The target was the putative HNH nuclease YajD from Bacillota: MNFYKSTAWKNKQKKILRRDEYLCQECKRYGKSTKADTVHHIIPISEDKTKRLDSHNLISLCGDCHNKMHNRVTNELSDKGLDLRSRKYPPSS

The starting binder was a nanobody of 115 residues: QLQLVESGGGLVQAGGSMRLSCAASRNDDILYMGWHRQAPGKQRELVAKIIGDYIIYADSVKGRFTISRDNTKNTVYLQMNSLKVEDTAVYYCAARLYYDTKSYWGQGTQVTVSS

Computed backbone of the complex, before any changes:
């Protein structure tokens, strides 16, 4: 079963989009109002499956921002993907 | 508009240590800062970069070089230990801004490792 087709994911996606006011959160951070197209996993499912439905690990992005979060060849987080992850999971004291 | 100034290069014996510094004129929307090097007759290659709390090293320097950052001074450092003759190169500080497609480079500082 493809996780992205699951009812659990579809329901969580709707909740995250509503939480984020249907706006790309990266565009919003940098002063732009852009409609969100998708919900991105900050820590990828391949790295930690336990966070796949964790609202803290989920963020609404437009297509352009989402396309820049992963290296298209390796599917690892890109520099921008790592920057976002660092902001969401900063080192604690 | 972003200016990068390297310091700390020079001549050192193999097995020795050296620390490079790179000061940025400002820190607006920096995606990453880091170091590249270019040996004579070779292409410029990544040495290390720091993205938020994440650090990436070239395989050839892992365990010998350490990059660190002082955000209060907009400065990154490269501590180079166990230096080898093969580390001889011009070392360039590099940065990229989040929305800028262009990289910013310092003028370079020569590191020469003698045997």
């Amino acid at each position: 079963m493809n996780f992205y087709k699951s009812t659990a994911w579809k329901n969580k996606q709707k909740k995250i989009l509503r939480r984020d006011e249907y706006l790309c959160q990266e565009c919003k951070r940098y002063g732009k109002s852009t409609k969100a197209d998708t919900v991105h996993h900050i820590i990828p499912i391949s790295e930690d499956k336990t966070k796949r439905l964790d609202s803290h690990n989920l963020i609404s992005l437009c297509g352009d921002c989402h396309n820049k979060m992963h290296n298209r060849v390796t599917n690892e987080l890109s520099d921008k993907g790592l920057d976002l992850r660092s902001r969401k999971y900063p080192p604690s004291s | 508009q972003l200016q990068l100034v390297e310091s700390g290069g020079g001549l050192v014996q193999a097995g020795g240590s050296m620390r490079l510094s790179c000061a940025a004129s400002r820190n607006d929307d920096i995606l990453y800062m880091g170091w590249h090097r270019q040996a004579p007759g070779k292409q410029r290659e990544l040495v290390a970069k720091i993205i938020g709390d994440y650090i990436i090293y070239a395989d050839s320097v892992k365990g010998r070089f350490t990059i660190s950052r002082d955000n209060t001074k907009n400065t990154v450092y490269l501590q180079m230990n166990s230096l080898k003759v093969e580390d001889t190169a011009v070392y360039y500080c590099a940065a990229r801004l989040y929305y800028d497609t262009k990289s910013y480079w310092g003028q370079g500082t020569q590191v020469t490792v003698s045997s």

Residues are numbered sequentially along each chain, not by an antibody scheme. Every structure and outcome here came from computation, and none from measurement.

The site was mostly helical. On one side, target Asp79 formed a salt bridge with binder Lys49 and lay against binder Leu31, Tyr32 and Ile51. Further along that helix, target Arg85 and Ser86 hydrogen-bonded to Tyr54 and Asp53 of CDR2, respectively. On the other side, target Tyr30 met Tyr98 and Tyr99 of CDR3. The starting design was the first parent, the best design so far against which a mutant was compared.

## Mutant 1

Binding after Tyr32Arg + Tyr54Glu + Tyr98Phe + Tyr99Trp was predicted to be far weaker. The mutant could not be placed reliably on the target, so only the old contacts offered clues. Phenylalanine lacked the hydroxyl with which Tyr98 probably bonded to target Glu26, and glutamate removed the Tyr54 ring from target Leu82, Arg85 and Ser86. Either could have mattered, but no substitution was isolated.

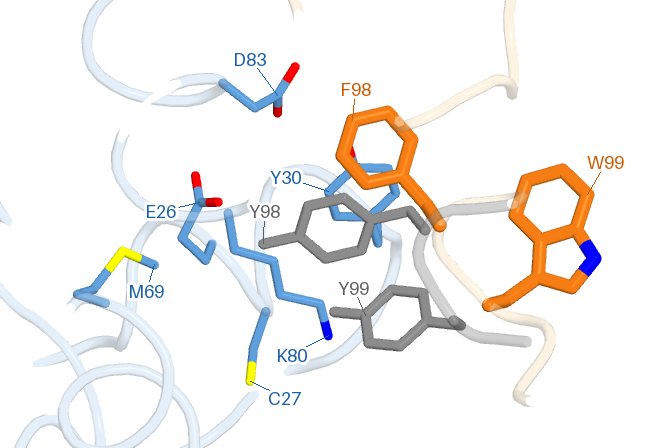
Tyr98Phe + Tyr99Trp overlaid on the parent's pose near target Glu26, Tyr30 and Lys80, with old side chains gray, new ones orange and target residues blue. Only one of the repeated predictions is pictured each time, with dashes for its possible hydrogen bonds; the discussion ignores those that don't recur across predictions.

## Mutant 2

According to the model, Tyr32Lys + Tyr98Trp likely diminished binding greatly. No dependable pose emerged. Lysine might have seemed a good partner for target Asp79, where Tyr32 had rested. Tyr98, however, had spanned target Glu26, Tyr30 and Lys80, and a bulkier indole may not have fitted that space. The parent was retained.

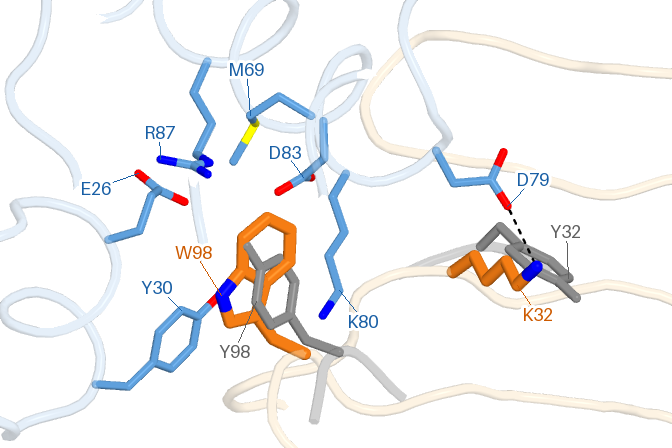
Tyr32Lys + Tyr98Trp beside target Glu26, Tyr30, Asp79 and Lys80.

## Mutant 3

The computed effect of Leu31Glu + Tyr32Ala + Tyr99Trp on binding was strongly detrimental, and the pose was uncertain. Leu31 had nestled against target Asp79, Lys80 and Asp83, so glutamate would have brought a negative charge near two others. Alanine also took away the ring that had covered target Asp79. Both were plausible costs.

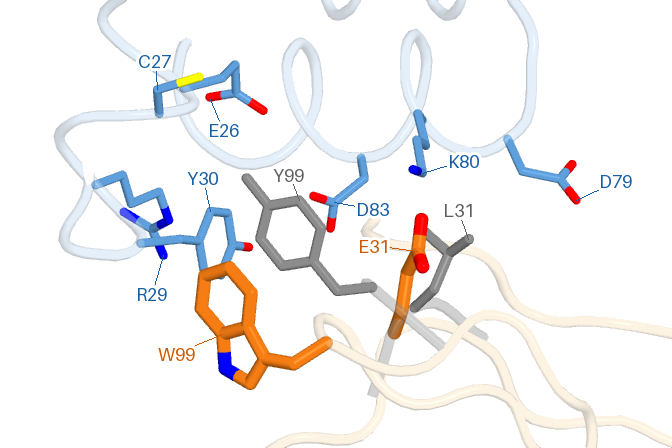
Leu31Glu + Tyr99Trp overlaid on the parent's pose, with target Tyr30, Asp79, Lys80 and Asp83.

## Mutant 4

For Asp29Val + Tyr98Glu, the predicted outcome was a large loss of affinity, with no trustworthy placement. Binder Asp29 had only grazed target Tyr30, whereas Tyr98 had tied both sides of the site together. Tyr98Glu was therefore the likelier cause, since it traded an aromatic ring for a carboxylate near target Glu26.

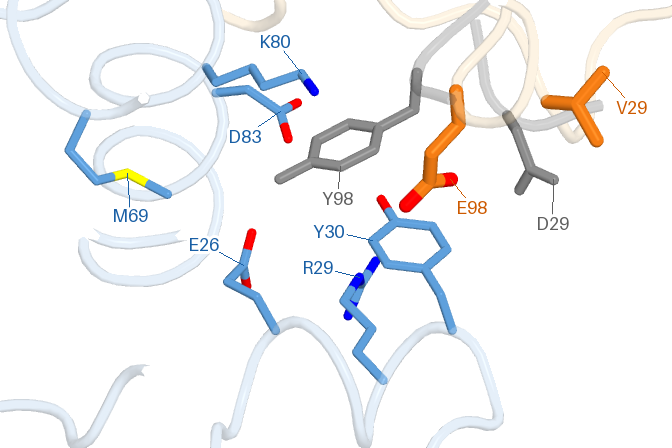
Asp29Val + Tyr98Glu overlaid on the parent's pose, with target Glu26, Tyr30 and Lys80.

## Mutant 5

When Asp29Ala + Leu31Ile + Asp53Glu + Tyr99Leu was examined for binding, the modelled result was a large loss relative to the parent. Its new contacts could not be assigned. Even conservative substitutions altered shape: isoleucine moved a branch toward the backbone beside target Asp79, and glutamate lengthened the residue bonded to target Ser86. Leucine meanwhile removed an aromatic partner of target Tyr30.

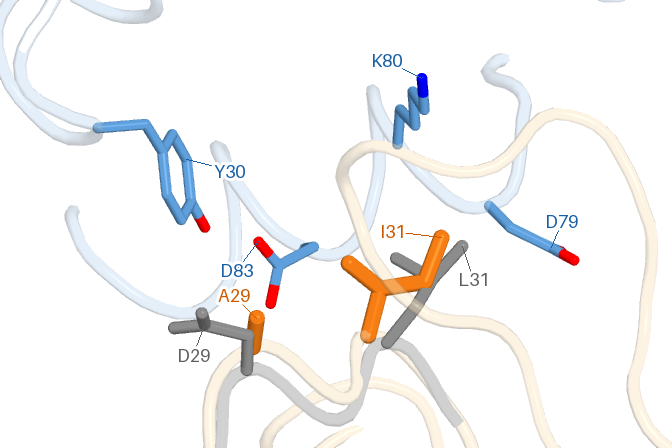
Asp29Ala + Leu31Ile with target Tyr30, Asp79, Lys80 and Asp83.

## Mutant 6

Next came Tyr32Ser + Ile55Thr + Tyr99Ser, which was predicted to reduce binding sharply. The model found no convincing arrangement. Ile55 had made no lasting contact, but Tyr32 and Tyr99 had leaned on target Asp79 and Tyr30, respectively. Serine kept a hydroxyl at each position but probably lacked the reach to replace those contacts.

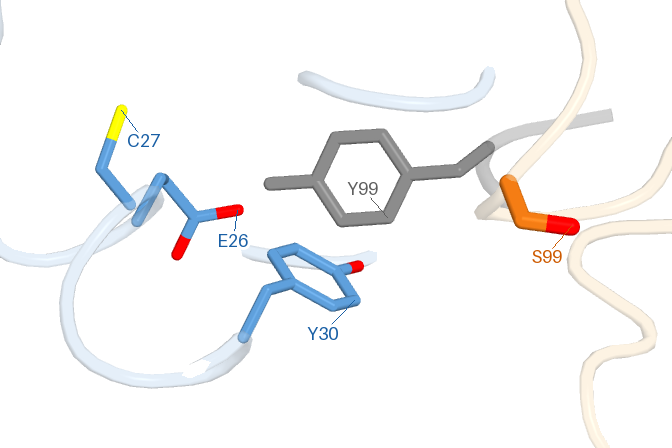
Tyr99Ser beside target Glu26, Cys27 and Tyr30.

## Mutant 7

Binding after Leu31Arg + Tyr99Trp was expected to be much weaker, and the complex was left unresolved. Arginine might have complemented target Asp79 and Asp83, but Leu31 had also touched target Lys80. A long, charged side chain perhaps suited this spot less than a compact nonpolar one, although this mutant alone could not separate the two substitutions.

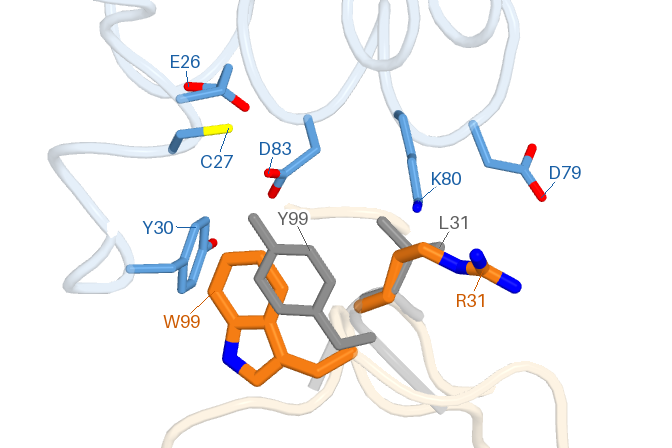
Leu31Arg + Tyr99Trp overlaid on the parent's pose, with target Tyr30, Asp79, Lys80 and Asp83.

## Mutant 8

The model indicated that Gly52Arg + Tyr54Trp + Tyr98Glu likely diminished binding by a wide margin. It gave no reliable pose. Gly52 had brushed target Ser86 and Tyr54 had hydrogen-bonded to target Arg85, so enlarging both may have crowded CDR2 against the helix. Glu98 again put an acid where a ring had met target Glu26. The starting design remained the parent.

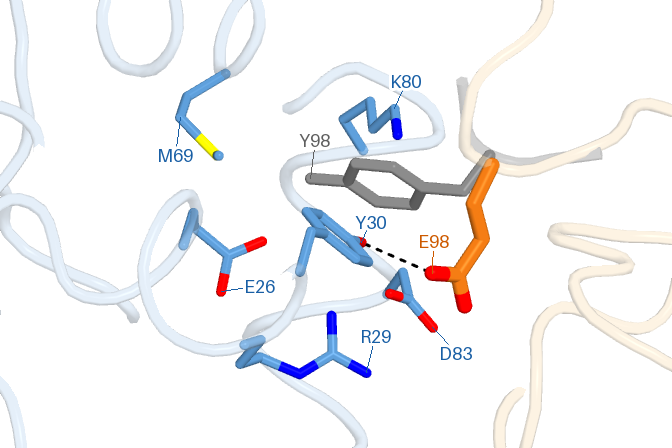
Tyr98Glu among target Glu26, Tyr30, Met69 and Lys80.

## Mutant 9

The predicted effect of Asp29Tyr + Tyr99Trp on binding was favorable. Where binder Asp29 had scarcely reached target Tyr30, Tyr29 now lay against it, and Trp99 preserved the contact that Tyr99 had made with the same ring. More aromatic surface around target Tyr30 was a reasonable explanation, though neither substitution could be credited alone. The result also suggested that Trp99 had not been the main problem in mutants 1, 3 and 7. This mutant became the parent.

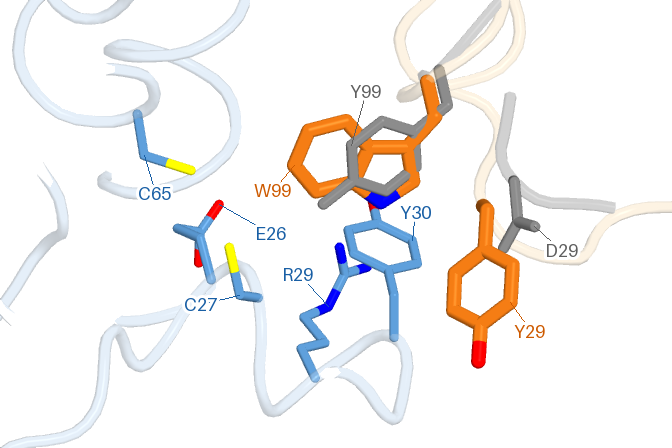
Asp29Tyr + Tyr99Trp with target Cys27, Tyr30 and Cys65.

## Mutant 10

For Tyr32Asn + Asp100Glu + Ser103Val, the predicted outcome was a gain of affinity. Binder Tyr32 had simply rested on target Asp79, whereas Asn32 hydrogen-bonded to it, an amide being a natural donor to a carboxylate. Binder positions 100 and 103 had no persistent target contact before or after. The new bond was thus the visible explanation, but indirect effects on CDR3 remained possible. All three substitutions were carried forward.

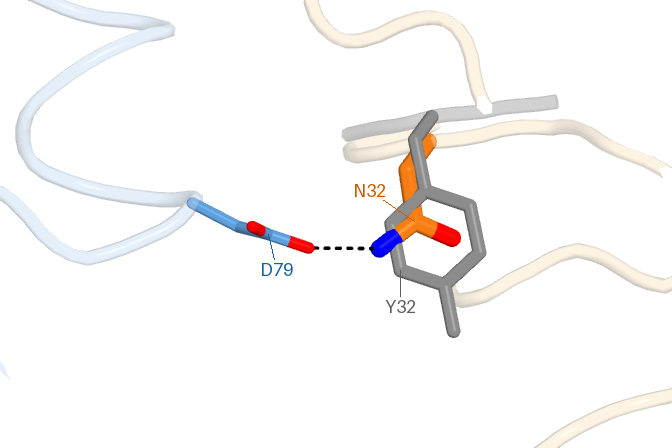
Tyr32Asn beside target Asp79.

## Mutant 11

Binding was examined for Ile51Thr + Asp53Ser + Tyr54Glu + Tyr98Arg, and the computed result fell far below the parent. No pose could be trusted. Ile51 and Tyr54 had both covered target Leu82, a nonpolar side chain that threonine and glutamate would shield less well. Arginine at binder position 98 also risked repulsion from target Lys80. The parent stayed unchanged.

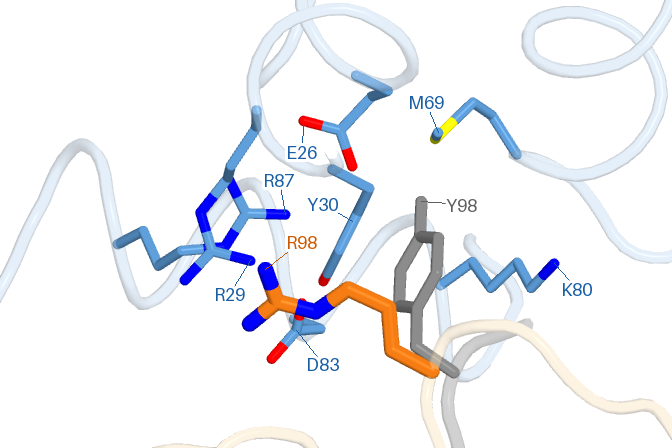
Tyr98Arg overlaid on the parent's pose, with target Glu26, Tyr30 and Lys80.

## Mutant 12

Asp53Ser was then tried alone and was predicted to enhance binding. Serine kept the hydrogen bonding to target Ser86, including the backbone bond, and still touched target Pro91. No contact was gained, so the contacts did not fully explain the improvement. Perhaps a small neutral residue made the same bonds without the cost of stripping water from a carboxylate. Ser53 joined the parent, and the loss in mutant 11 now pointed toward its other substitutions.

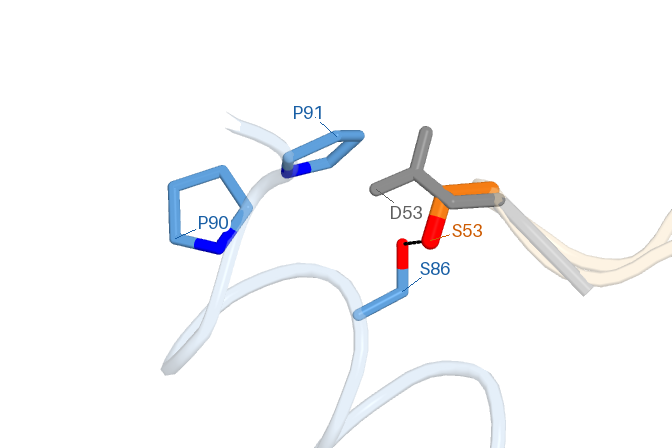
Asp53Ser with target Ser86, Pro90 and Pro91.

## Mutant 13

Binding after Tyr29Arg + Asn32Asp + Trp99Asp was computed to be far weaker. Binder Arg29 still met target Tyr30, but Asp32 replaced the hydrogen bond to target Asp79 with a close approach of like charges. Trp99 had by now covered target Cys27, Tyr30 and Cys65, whereas Asp99 only skimmed target Tyr30 and Lys80. Binder Arg96 left the vicinity of target Lys80 and formed a salt bridge with target Asp79, apparently too little compensation. The mutant was set aside.

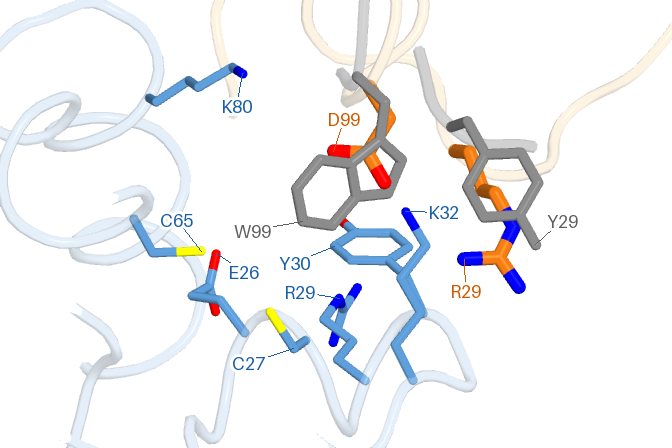
Tyr29Arg + Trp99Asp with target Cys27, Tyr30, Cys65 and Lys80.

## Mutant 14

By the model's account, Leu31Val likely diminished binding severely. Leucine had reached target Asp79, Lys80 and Asp83, while valine, one carbon shorter, retained only Lys80. Binder Trp99 picked up a contact with target Lys32, but the lost packing along the helix seemed to outweigh it. The parent kept Leu31.

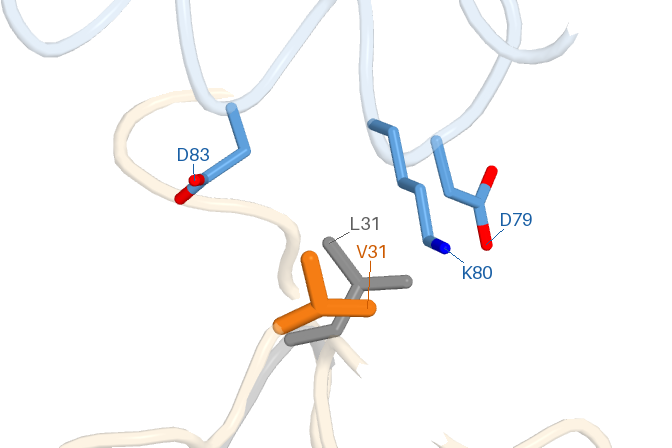
Leu31Val with target Asp79, Lys80 and Asp83.

## Mutant 15

The modelled effect of Leu31Val + Thr101Asn + Lys102Glu on binding was strongly detrimental. Val31 touched target Asp79 and Lys80 but still missed Asp83. Neither CDR3 substitution engaged the target steadily. Binder Arg96 no longer sat close to the like charge of target Lys80, yet that relief did not rescue the mutant, and the parent stood.

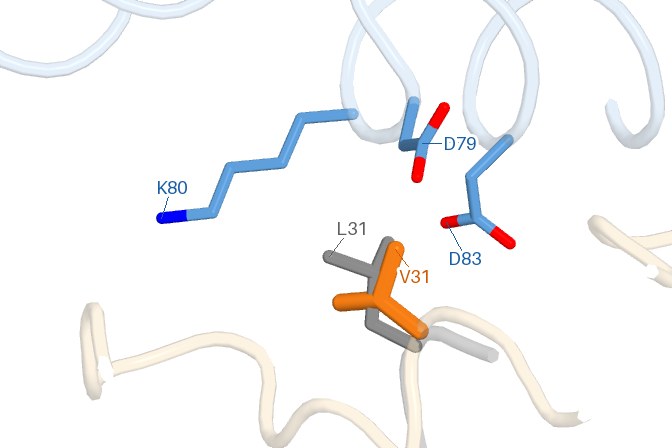
Leu31Val in this combination, beside target Asp79, Lys80 and Asp83.

## Mutant 16

For Tyr29Asp + Leu31Val + Arg96Gly + Thr101Asn, the predicted outcome was a gain of affinity. This time Val31 reached target Asp79, Lys80 and Asp83, and binder Asp29 stayed against target Tyr30, so a ring at position 29 was not essential. Gly96 removed a positive charge near target Lys80, which Asn101 lightly touched. Binder Tyr98 lost its hydrogen bond to target Glu26 but settled against target Cys65, Lys68 and Met69.

Glycine may have let CDR3 reseat so that the shorter valine fitted, although no mutant isolated Arg96Gly. A substitution that was harmful alone had thus been tolerated in a new context. All four were kept.

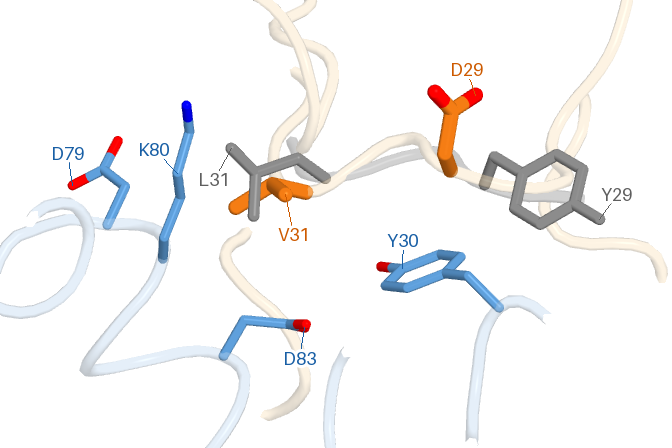
Tyr29Asp + Leu31Val with target Tyr30, Asp79, Lys80 and Asp83.

## The final design

Mutant 16 was the best design overall, with a confidently modelled interface and predicted binding far better than at the start. With position 29 back to aspartate, it carried Leu31Val + Tyr32Asn + Asp53Ser + Arg96Gly + Tyr99Trp + Asp100Glu + Thr101Asn + Ser103Val.

Its sequence was: QLQLVESGGGLVQAGGSMRLSCAASRNDDIVNMGWHRQAPGKQRELVAKIIGSYIIYADSVKGRFTISRDNTKNTVYLQMNSLKVEDTAVYYCAAGLYWENKVYWGQGTQVTVSS

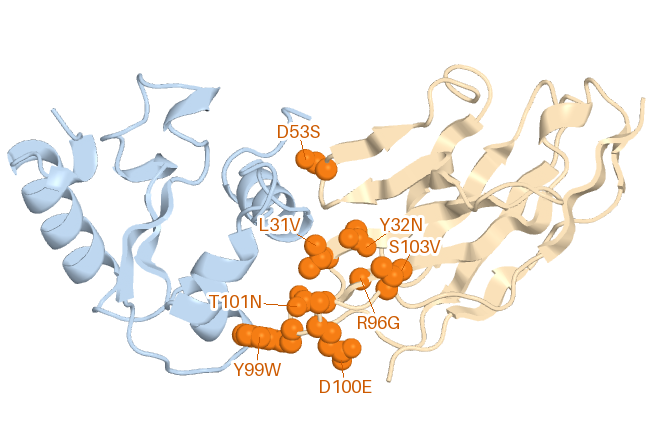
The final complex, with the target pale blue, the binder pale orange and side chains that differ from the start as orange spheres.

Around target Asp79 and Asp83, the predictions favored nonpolar packing from binder positions 31 and 51, a neutral hydrogen-bonding residue at 32 and a salt bridge from Lys49. Further along the helix, they preferred serine to aspartate at binder position 53 against target Ser86, while Tyr54 held target Leu82 and Arg85. Around target Tyr30 and Cys65, they favored the aromatic pair Tyr98 and Trp99, with neighboring binder Glu100 making a backbone hydrogen bond to target Lys80.

The predictions disfavored mutants with a charge at binder position 31, an acid at 32, a nonaromatic residue at 99 or any replacement of Tyr54 or Tyr98, though all of these came in combinations. Valine at 31 was acceptable only in the design where it still reached target Asp83.